The starting design is a 94-residue helical minibinder that sits against a YlxR family protein from an unclassified Quinella.

Target sequence: MSKPINMRRCIVCRQVKHKSELLRVVKTADNFSLDLTGKQDGRGAYVCKSQDCVASLMKRRNLDKVFKTKLPDKLYDMIKEQVHM

Starting design: HFYERLSSREKSIVDDLLNAVKNKGLSLEEAIDKLMDYYVNKEGDEDKAFDFFDYFFDSKGAVEFVAKKIGVSAKEFMKTLQKVYAEFLKKLNQ

A model of the two together, with the target as the first chain:
């Protein structure tokens, strides 16, 4: 079983998963980015690397609720590209 | 300057923890445990409980800021945080 520190909850399906199964969006200072390395310092939000969770994310814009602001459409497009929808 | 750059949600999380330890005199472990119970069972805000853990696990600055304020090392803070997180995840699966 993976160490708890490597477990995060997907903001869409609300299931706890290992970070390797999740896409990370990071808030750094006043910017948001898709953190493909997992090494960027800042508040992270996590979404399953799955077409179902990403499709729901695109419709519901869950990241906007997590970060309490509207995130750029370009960022959502980048996330969609990661799961090849 | 660190605290001033936080979102209102992040400030609330930091303030809650500092208040529990410094003003209510709880140990770090007791403070986190009671806050998680409060967020989930009293406020009905499980998202805030996960925001708390995600914030401290993902932000070295947050750990350093709070650990300094309550008088523990960052290493001790992270050890306690990991312990309480493990217990928190177990309780959610029950």
């Amino acid at each position: 079983m993976s160490k708890p520190i490597n477990m995060r909850r997907c903001i869409v399906c609300r299931q706890v998963k290992h970070k390797s199964e999740l896409l990370r969006v990071v808030k750094t200072a006043d910017n948001f980015s898709l953190d493909l390395t997992g090494k960027q310092d800042g508040r992270g939000a996590y979404v399953c690397k799955s077409q179902d969770c990403v499709a729901s994310l695109m419709k519901r814009r869950n990241l906007d609720k997590v970060f309490k602001t509207k995130l750029p459409d370009k960022l959502y497009d980048m996330i969609k590209e990661q799961v090849h929808m | 300057h660190f605290y001033e750059r936080l979102s209102s949600r992040e400030k609330s999380i930091v303030d809650d923890l500092l208040n529990a330890v410094k003003n209510k005199g709880l140990s770090l472990e007791e403070a986190i445990d009671k806050l998680m119970d409060y967020y989930v069972n009293k406020e009905g805000d499980e998202d805030k409980a996960f925001d708390f853990f995600d914030y401290f696990f993902d932000s070295k600055g947050a750990v350093e800021f709070v650990a300094k304020k309550i008088g523990v090392s960052a290493k001790e803070f992270m050890k306690t945080l990991q312990k309480v997180y493990a217990e928190f995840l177990k309780k959610l699966n029950q």

The binder's third helix faces an arginine-rich surface, where its Glu46, Asp47, Asp51, Asp54 and Asp58 form salt bridges and its Phe50 and Phe57 make nonpolar contacts. The binder's fifth helix rests on the target's Pro4, Ile5, Met7 and Val16, while its Lys60 meets the target's loop at Asp41. Every structure and every gain, loss or tie described here is computed rather than measured.

## Position 50, lysine

The binder's Phe50 lies against the target's Arg9 and Val16. Is the F50K variant likely to gain or lose affinity?

It is predicted to lose a great deal, and the starting design stays. No reliable binding arrangement emerges. The ring probably provides a close nonpolar fit that lysine cannot copy, and a positive charge is a poor neighbor for arginine.

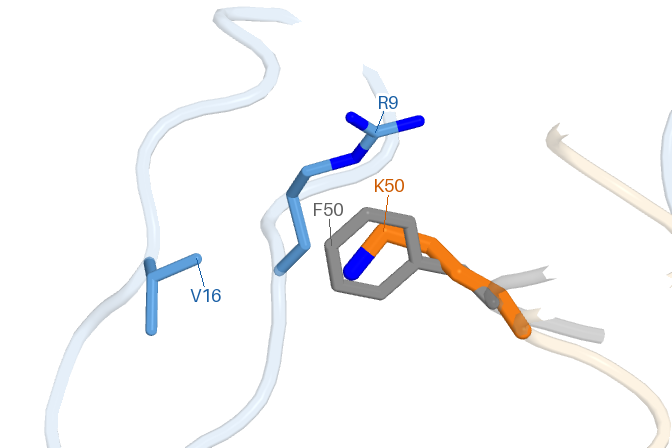
F50K is shown near the target's Arg9 and Val16, with the old side chain gray, the new one orange and target residues blue. Here and below, any dashes link polar atoms that lie close in one sampled model; only those that persist from model to model count as bonds in the text.

## Position 89, glutamine

Leu89, in the binder's fifth helix, touches the target's Val16. Is L89Q likely to hurt the interaction?

Yes, the predicted harm is severe, and the substitution is dropped. The variant cannot be placed on the target with confidence. A polar amide is probably a poor replacement for leucine against valine's hydrocarbon surface.

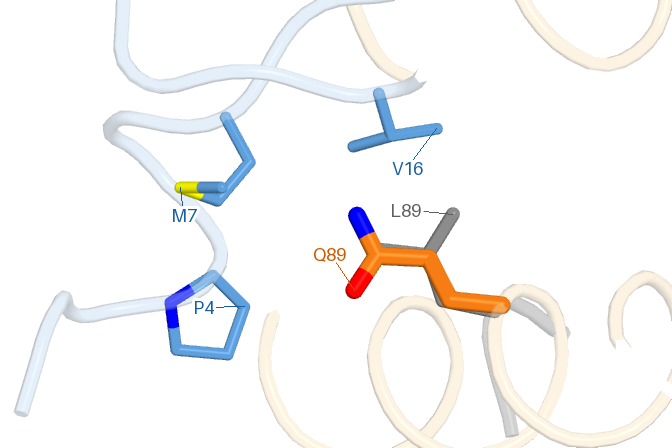
L89Q is shown with the target's Pro4, Met7 and Val16.

## Position 86, serine

The binder's Ala86 rests on the target's Pro4. Does A86S improve the predicted affinity?

No, computed affinity is about steady, so alanine stays. Serine touches Pro4 too, and is presumably small enough to occupy the same space.

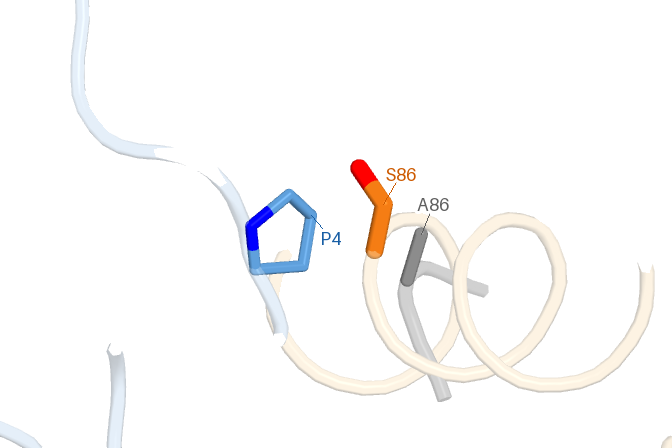
A86S is shown beside the target's Pro4.

## Position 13, leucine

Ile13, in the binder's first helix, has no lasting contact with the target. Should the I13L variant gain or lose affinity?

It is predicted to gain, and it becomes the best design so far. Leu13 makes no lasting contact either, although the binder's Lys60 now nestles against the target's Asp41. Any effect is presumably indirect, and the contacts do not establish its cause.

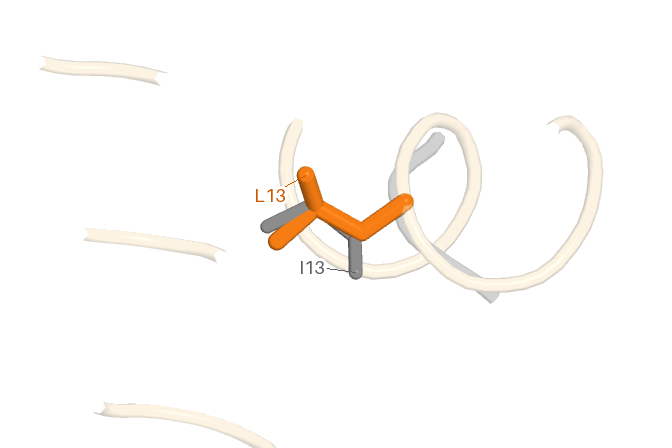
I13L is shown with no target residue close enough to be drawn.

## Position 10, aspartate

Glu10, also in the binder's first helix, only grazes the target's Lys27. Would E10D be expected to weaken the interaction?

No, the predicted interaction stays about the same, and glutamate is retained. Asp10 forms a salt bridge with the target's Arg43. That arginine already pairs with the binder's Asp51, so another partner may add little.

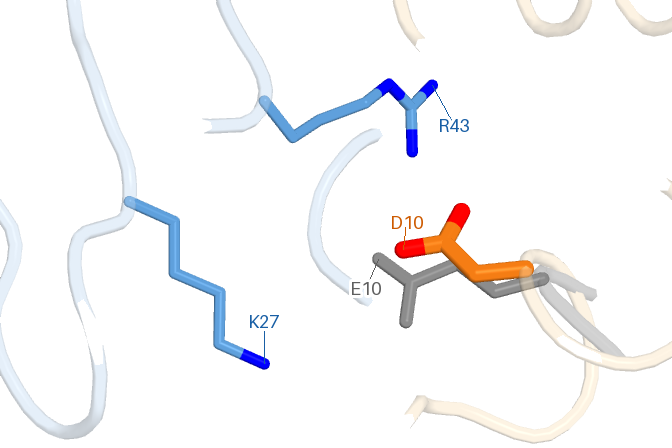
E10D is shown with the target's Lys27 and Arg43.

## Position 54, tyrosine

Asp54, in the binder's third helix, forms a salt bridge with the target's Arg8. Is affinity expected to improve with D54Y?

No, predicted affinity drops sharply, and the variant is set aside. It finds no dependable position on the target. A bulky, rigid ring may simply not fit this central site.

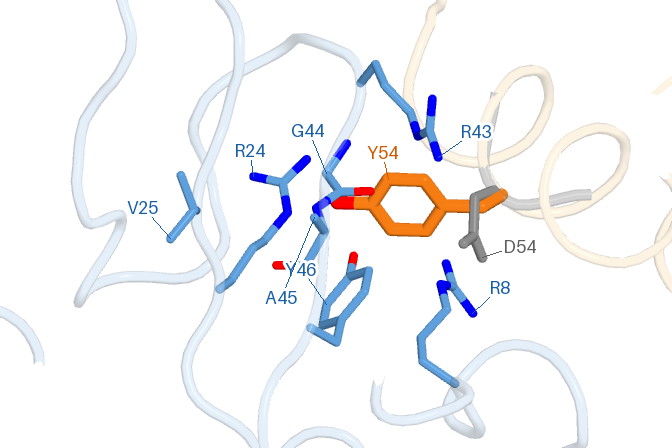
D54Y is laid onto the earlier design's pose, with target residues including Arg8, Arg24, Arg43 and Tyr46.

## Position 87, lysine

Glu87 belongs to the binder's fifth helix but has no persistent target contact. Is a gain or a loss of affinity more likely for E87K?

A gain is predicted, and E87K joins I13L in the best design so far. Lys87 also stays clear of the target. The charge reversal might suit the binder's own surface, but the interface contacts offer no explanation.

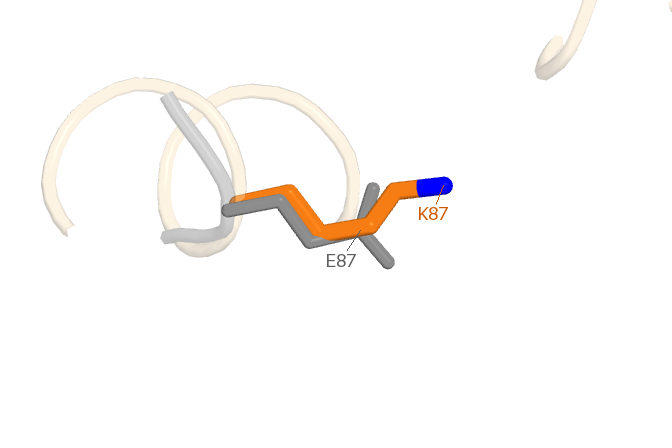
E87K is shown with no target residue near enough to appear.

## Position 46, histidine

The binder's Glu46 makes a salt bridge with the target's Arg9. Is E46H likely to harm binding?

Yes, binding is predicted to weaken, so glutamate remains. His46 only brushes Arg9. Shorter and mostly uncharged, histidine probably cannot meet the arginine as glutamate does.

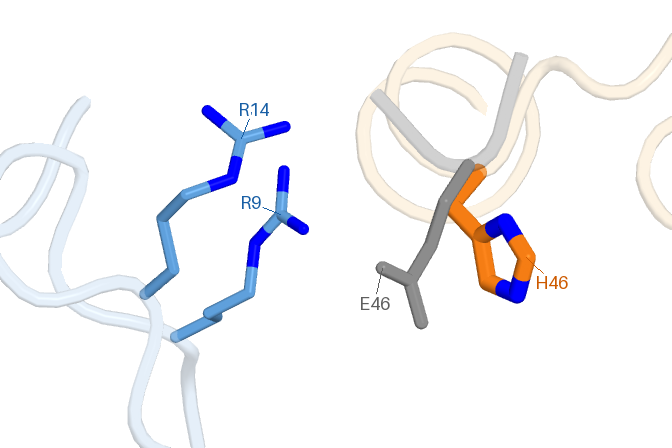
E46H is shown with the target's Arg9 and Arg14.

## Position 57, tyrosine

The binder's Phe57 presses against the target's Ile5 and Arg8. Does F57Y raise the computed affinity?

No, computed affinity falls steeply, and phenylalanine is kept. Tyr57 touches the same residues, so the contacts do not account for the loss. The added hydroxyl may be crowded or lack a hydrogen-bond partner.

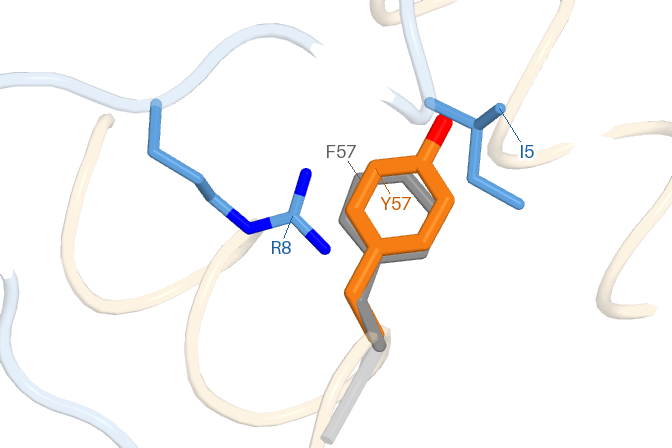
F57Y is shown against the target's Ile5 and Arg8.

## Position 50, proline

Phe50 covers the target's Arg9 and Val16 from within the binder's third helix. Is the F50P variant likely to gain affinity or lose it?

A large loss is predicted, and the best design so far is unchanged. No trustworthy complex emerges. As with lysine, the ring's fit is presumably lost, and proline may also distort the helix because it lacks a backbone NH.

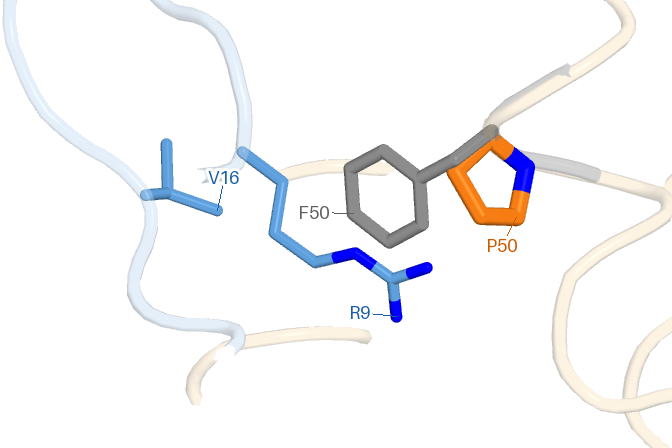
F50P is laid onto the earlier design's pose beside the target's Arg9 and Val16.

## Position 85, glycine

The binder's Tyr85 leans on the target's Pro4 and hydrogen-bonds to the backbone of its Met7. Would Y85G be likely to hurt the interaction?

Yes, the modelled interaction is weaker, and tyrosine stays. Gly85 scarcely reaches Pro4, and the Met7 bond is gone.

Elsewhere, the binder's Asp54, Phe57 and Leu89 gain packing against the target's Arg8, Pro4 and Met7, respectively. The binder's Asp58 loses its hydrogen bond to the backbone of the target's Gly44, while its Lys60 and Ala86 lose their packing on the target's Asp41 and Pro4. The interface seems to shift around the missing ring without making up for it.

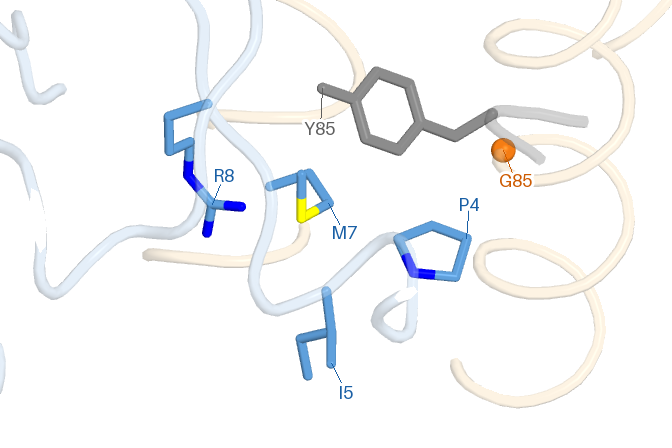
Y85G is shown with the target's Pro4, Ile5, Met7 and Arg8.

## Position 54, glutamine

The binder's Asp54 pairs its negative charge with the target's Arg8. Does D54Q improve the predicted affinity?

Yes, predicted affinity rises greatly, and the best design so far now carries I13L, E87K and D54Q. Gln54 lies along Arg8 and hydrogen-bonds to the backbone of the target's Arg9. Longer than aspartate and slimmer than tyrosine, glutamine appears to reach the backbone without crowding the site. That fit seems to outweigh the lost salt bridge.

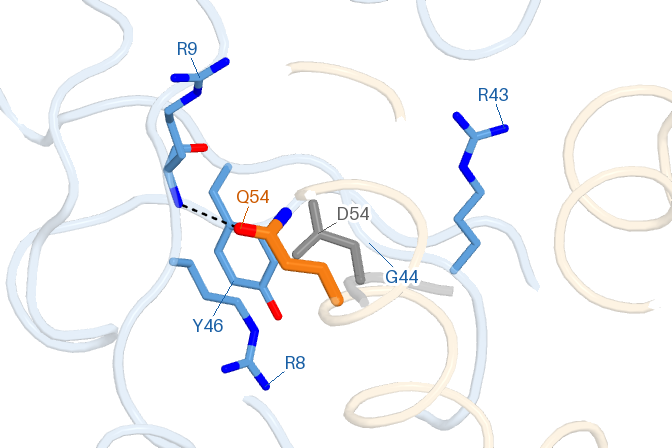
D54Q is shown with the target's Arg8, Arg9, Arg43, Gly44 and Tyr46.

## Position 50, tyrosine

The binder's Phe50 sits on the target's Arg9 and Val16. Should F50Y be expected to gain or lose affinity?

It is expected to lose heavily and is not carried forward. The binder adopts a different pose, with Tyr50 against the target's Arg8. Taken with lysine and proline, this suggests that the site needs a nonpolar ring and cannot accommodate even an added hydroxyl.

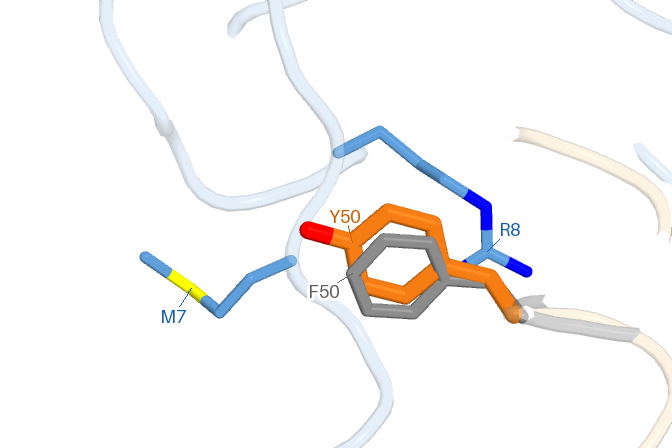
F50Y is shown with the target's Met7 and Arg8, the old binder laid onto the new pose.

## Position 13, isoleucine

The binder's Leu13 has no sustained contact with the target. Is L13I, which restores the starting residue, likely to hurt the interaction?

No, the predicted interaction is about the same, and leucine is retained. Ile13 also stays off the target. The earlier advantage of leucine may therefore depend on the rest of the sequence, or reflect variation in the predictions.

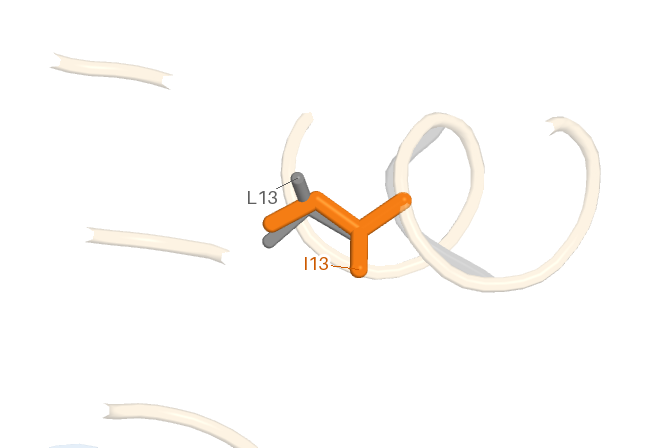
L13I is shown with no target residue within drawing range.

## Position 60, phenylalanine

Lys60, in the binder's fourth helix, touches the target's Asp41 and hydrogen-bonds to it through the binder's backbone. Is affinity predicted to improve with K60F?

No, computed affinity holds roughly level, so lysine stays. Phe60 loses the packing but keeps the backbone bond, and the binder's Asp58 gains packing against the target's Arg24. The backbone probably matters more here than the side chain.

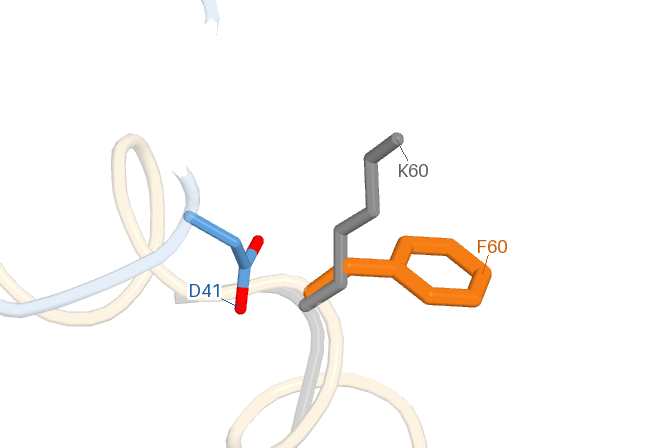
K60F is shown next to the target's Asp41.

## Position 46, aspartate

The binder's Glu46 reaches the target's Arg9 through a salt bridge. Is the E46D variant likely to gain or lose affinity?

It is predicted to lose affinity and is not kept. Asp46 bridges to the target's Arg9 and Arg14, but contacts shift farther along the helix. The binder's Gln54 trades its bond to the target's Arg9 backbone for one to the Gly44 backbone, and packs against the target's Tyr46. The binder's Asp58 loses its backbone bond to the target's Gly42.

The shorter acid may pull the helix out of its preferred position. Together with histidine, it suggests that glutamate's reach matters, and that charge alone is not enough.

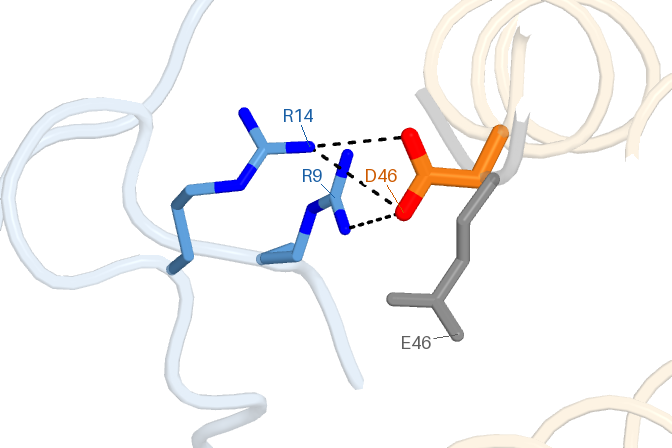
E46D is shown with the target's Arg9 and Arg14.

## Position 47, leucine

The binder's Asp47 forms salt bridges with the target's Arg9 and Arg14. Is D47L likely to damage the interaction?

Yes, the predicted damage is large, and aspartate remains. Leu47 makes only glancing contact with Arg9. A hydrocarbon side chain cannot balance these positive charges, which probably explains the loss.

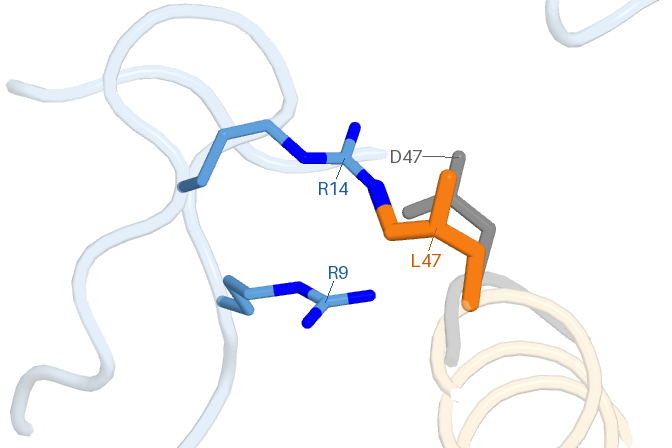
D47L is shown near the target's Arg9 and Arg14.

## Position 58, methionine

The binder's Asp58 forms salt bridges with the target's Arg8 and Arg24, a hydrogen bond with its Tyr46, and a backbone-to-backbone bond with its Gly42. Does D58M improve the modelled affinity?

No, modelled affinity drops dramatically, and the substitution is discarded. The binder settles in a different pose, with Met58 against the target's Ile5. The carboxylate probably anchors a polar network that methionine cannot maintain.

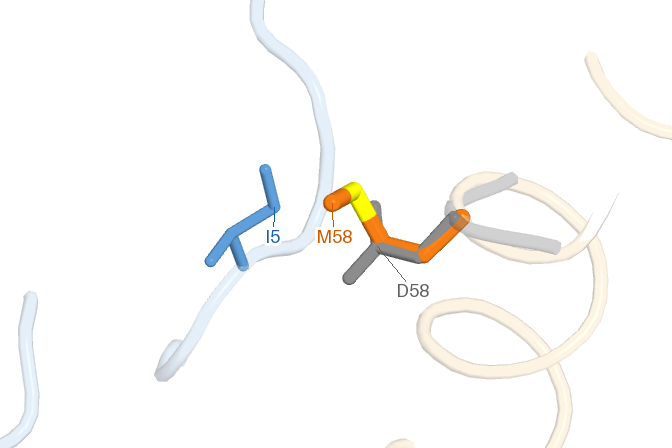
D58M is shown with the target's Ile5, the old binder laid onto the new pose.

## The resulting design

The best design overall carries I13L, D54Q and E87K. Its predicted binding is far better than that of the starting design, and its interface is modelled with confidence.

Final design: HFYERLSSREKSLVDDLLNAVKNKGLSLEEAIDKLMDYYVNKEGDEDKAFDFFQYFFDSKGAVEFVAKKIGVSAKEFMKTLQKVYAKFLKKLNQ

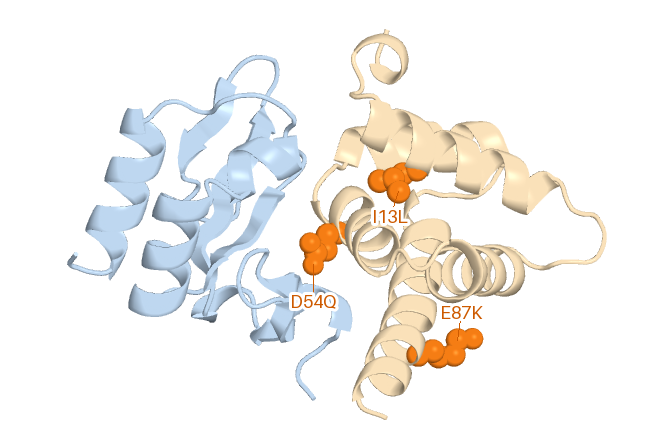
The whole final complex shows the target in pale blue, the binder in pale orange and the side chains that differ from the start as orange spheres.

## What this target wants

The predictions favor a binder whose third helix meets the target's arginines with well-placed acids: Glu46 at Arg9, Asp47 at Arg9 and Arg14, and Asp58 at Arg8 and Arg24. The binder's Asp51 also pairs with the target's Arg43, though no variant tests it. At binder position 54, they favor neutral glutamine, which lies along the target's Arg8 and bonds to its Arg9 backbone.

They also favor close nonpolar contacts, with the binder's Phe50 on the target's Arg9 and Val16, its Phe57 on Ile5 and Arg8, and its Leu89 on Met7 and Val16. The binder's Tyr85 adds a ring against the target's Pro4 and a hydrogen bond to its Met7 backbone. Binder positions 10, 60 and 86 tolerate the substitutions tried, while the gains at 13 and 87 have no clear interface explanation.

The predictions argue against removing the acids at binder positions 46, 47 and 58, or shortening the one at 46. They likewise disfavor tyrosine at 50, 54 or 57, lysine or proline at 50, glycine at 85 and a polar amide at 89.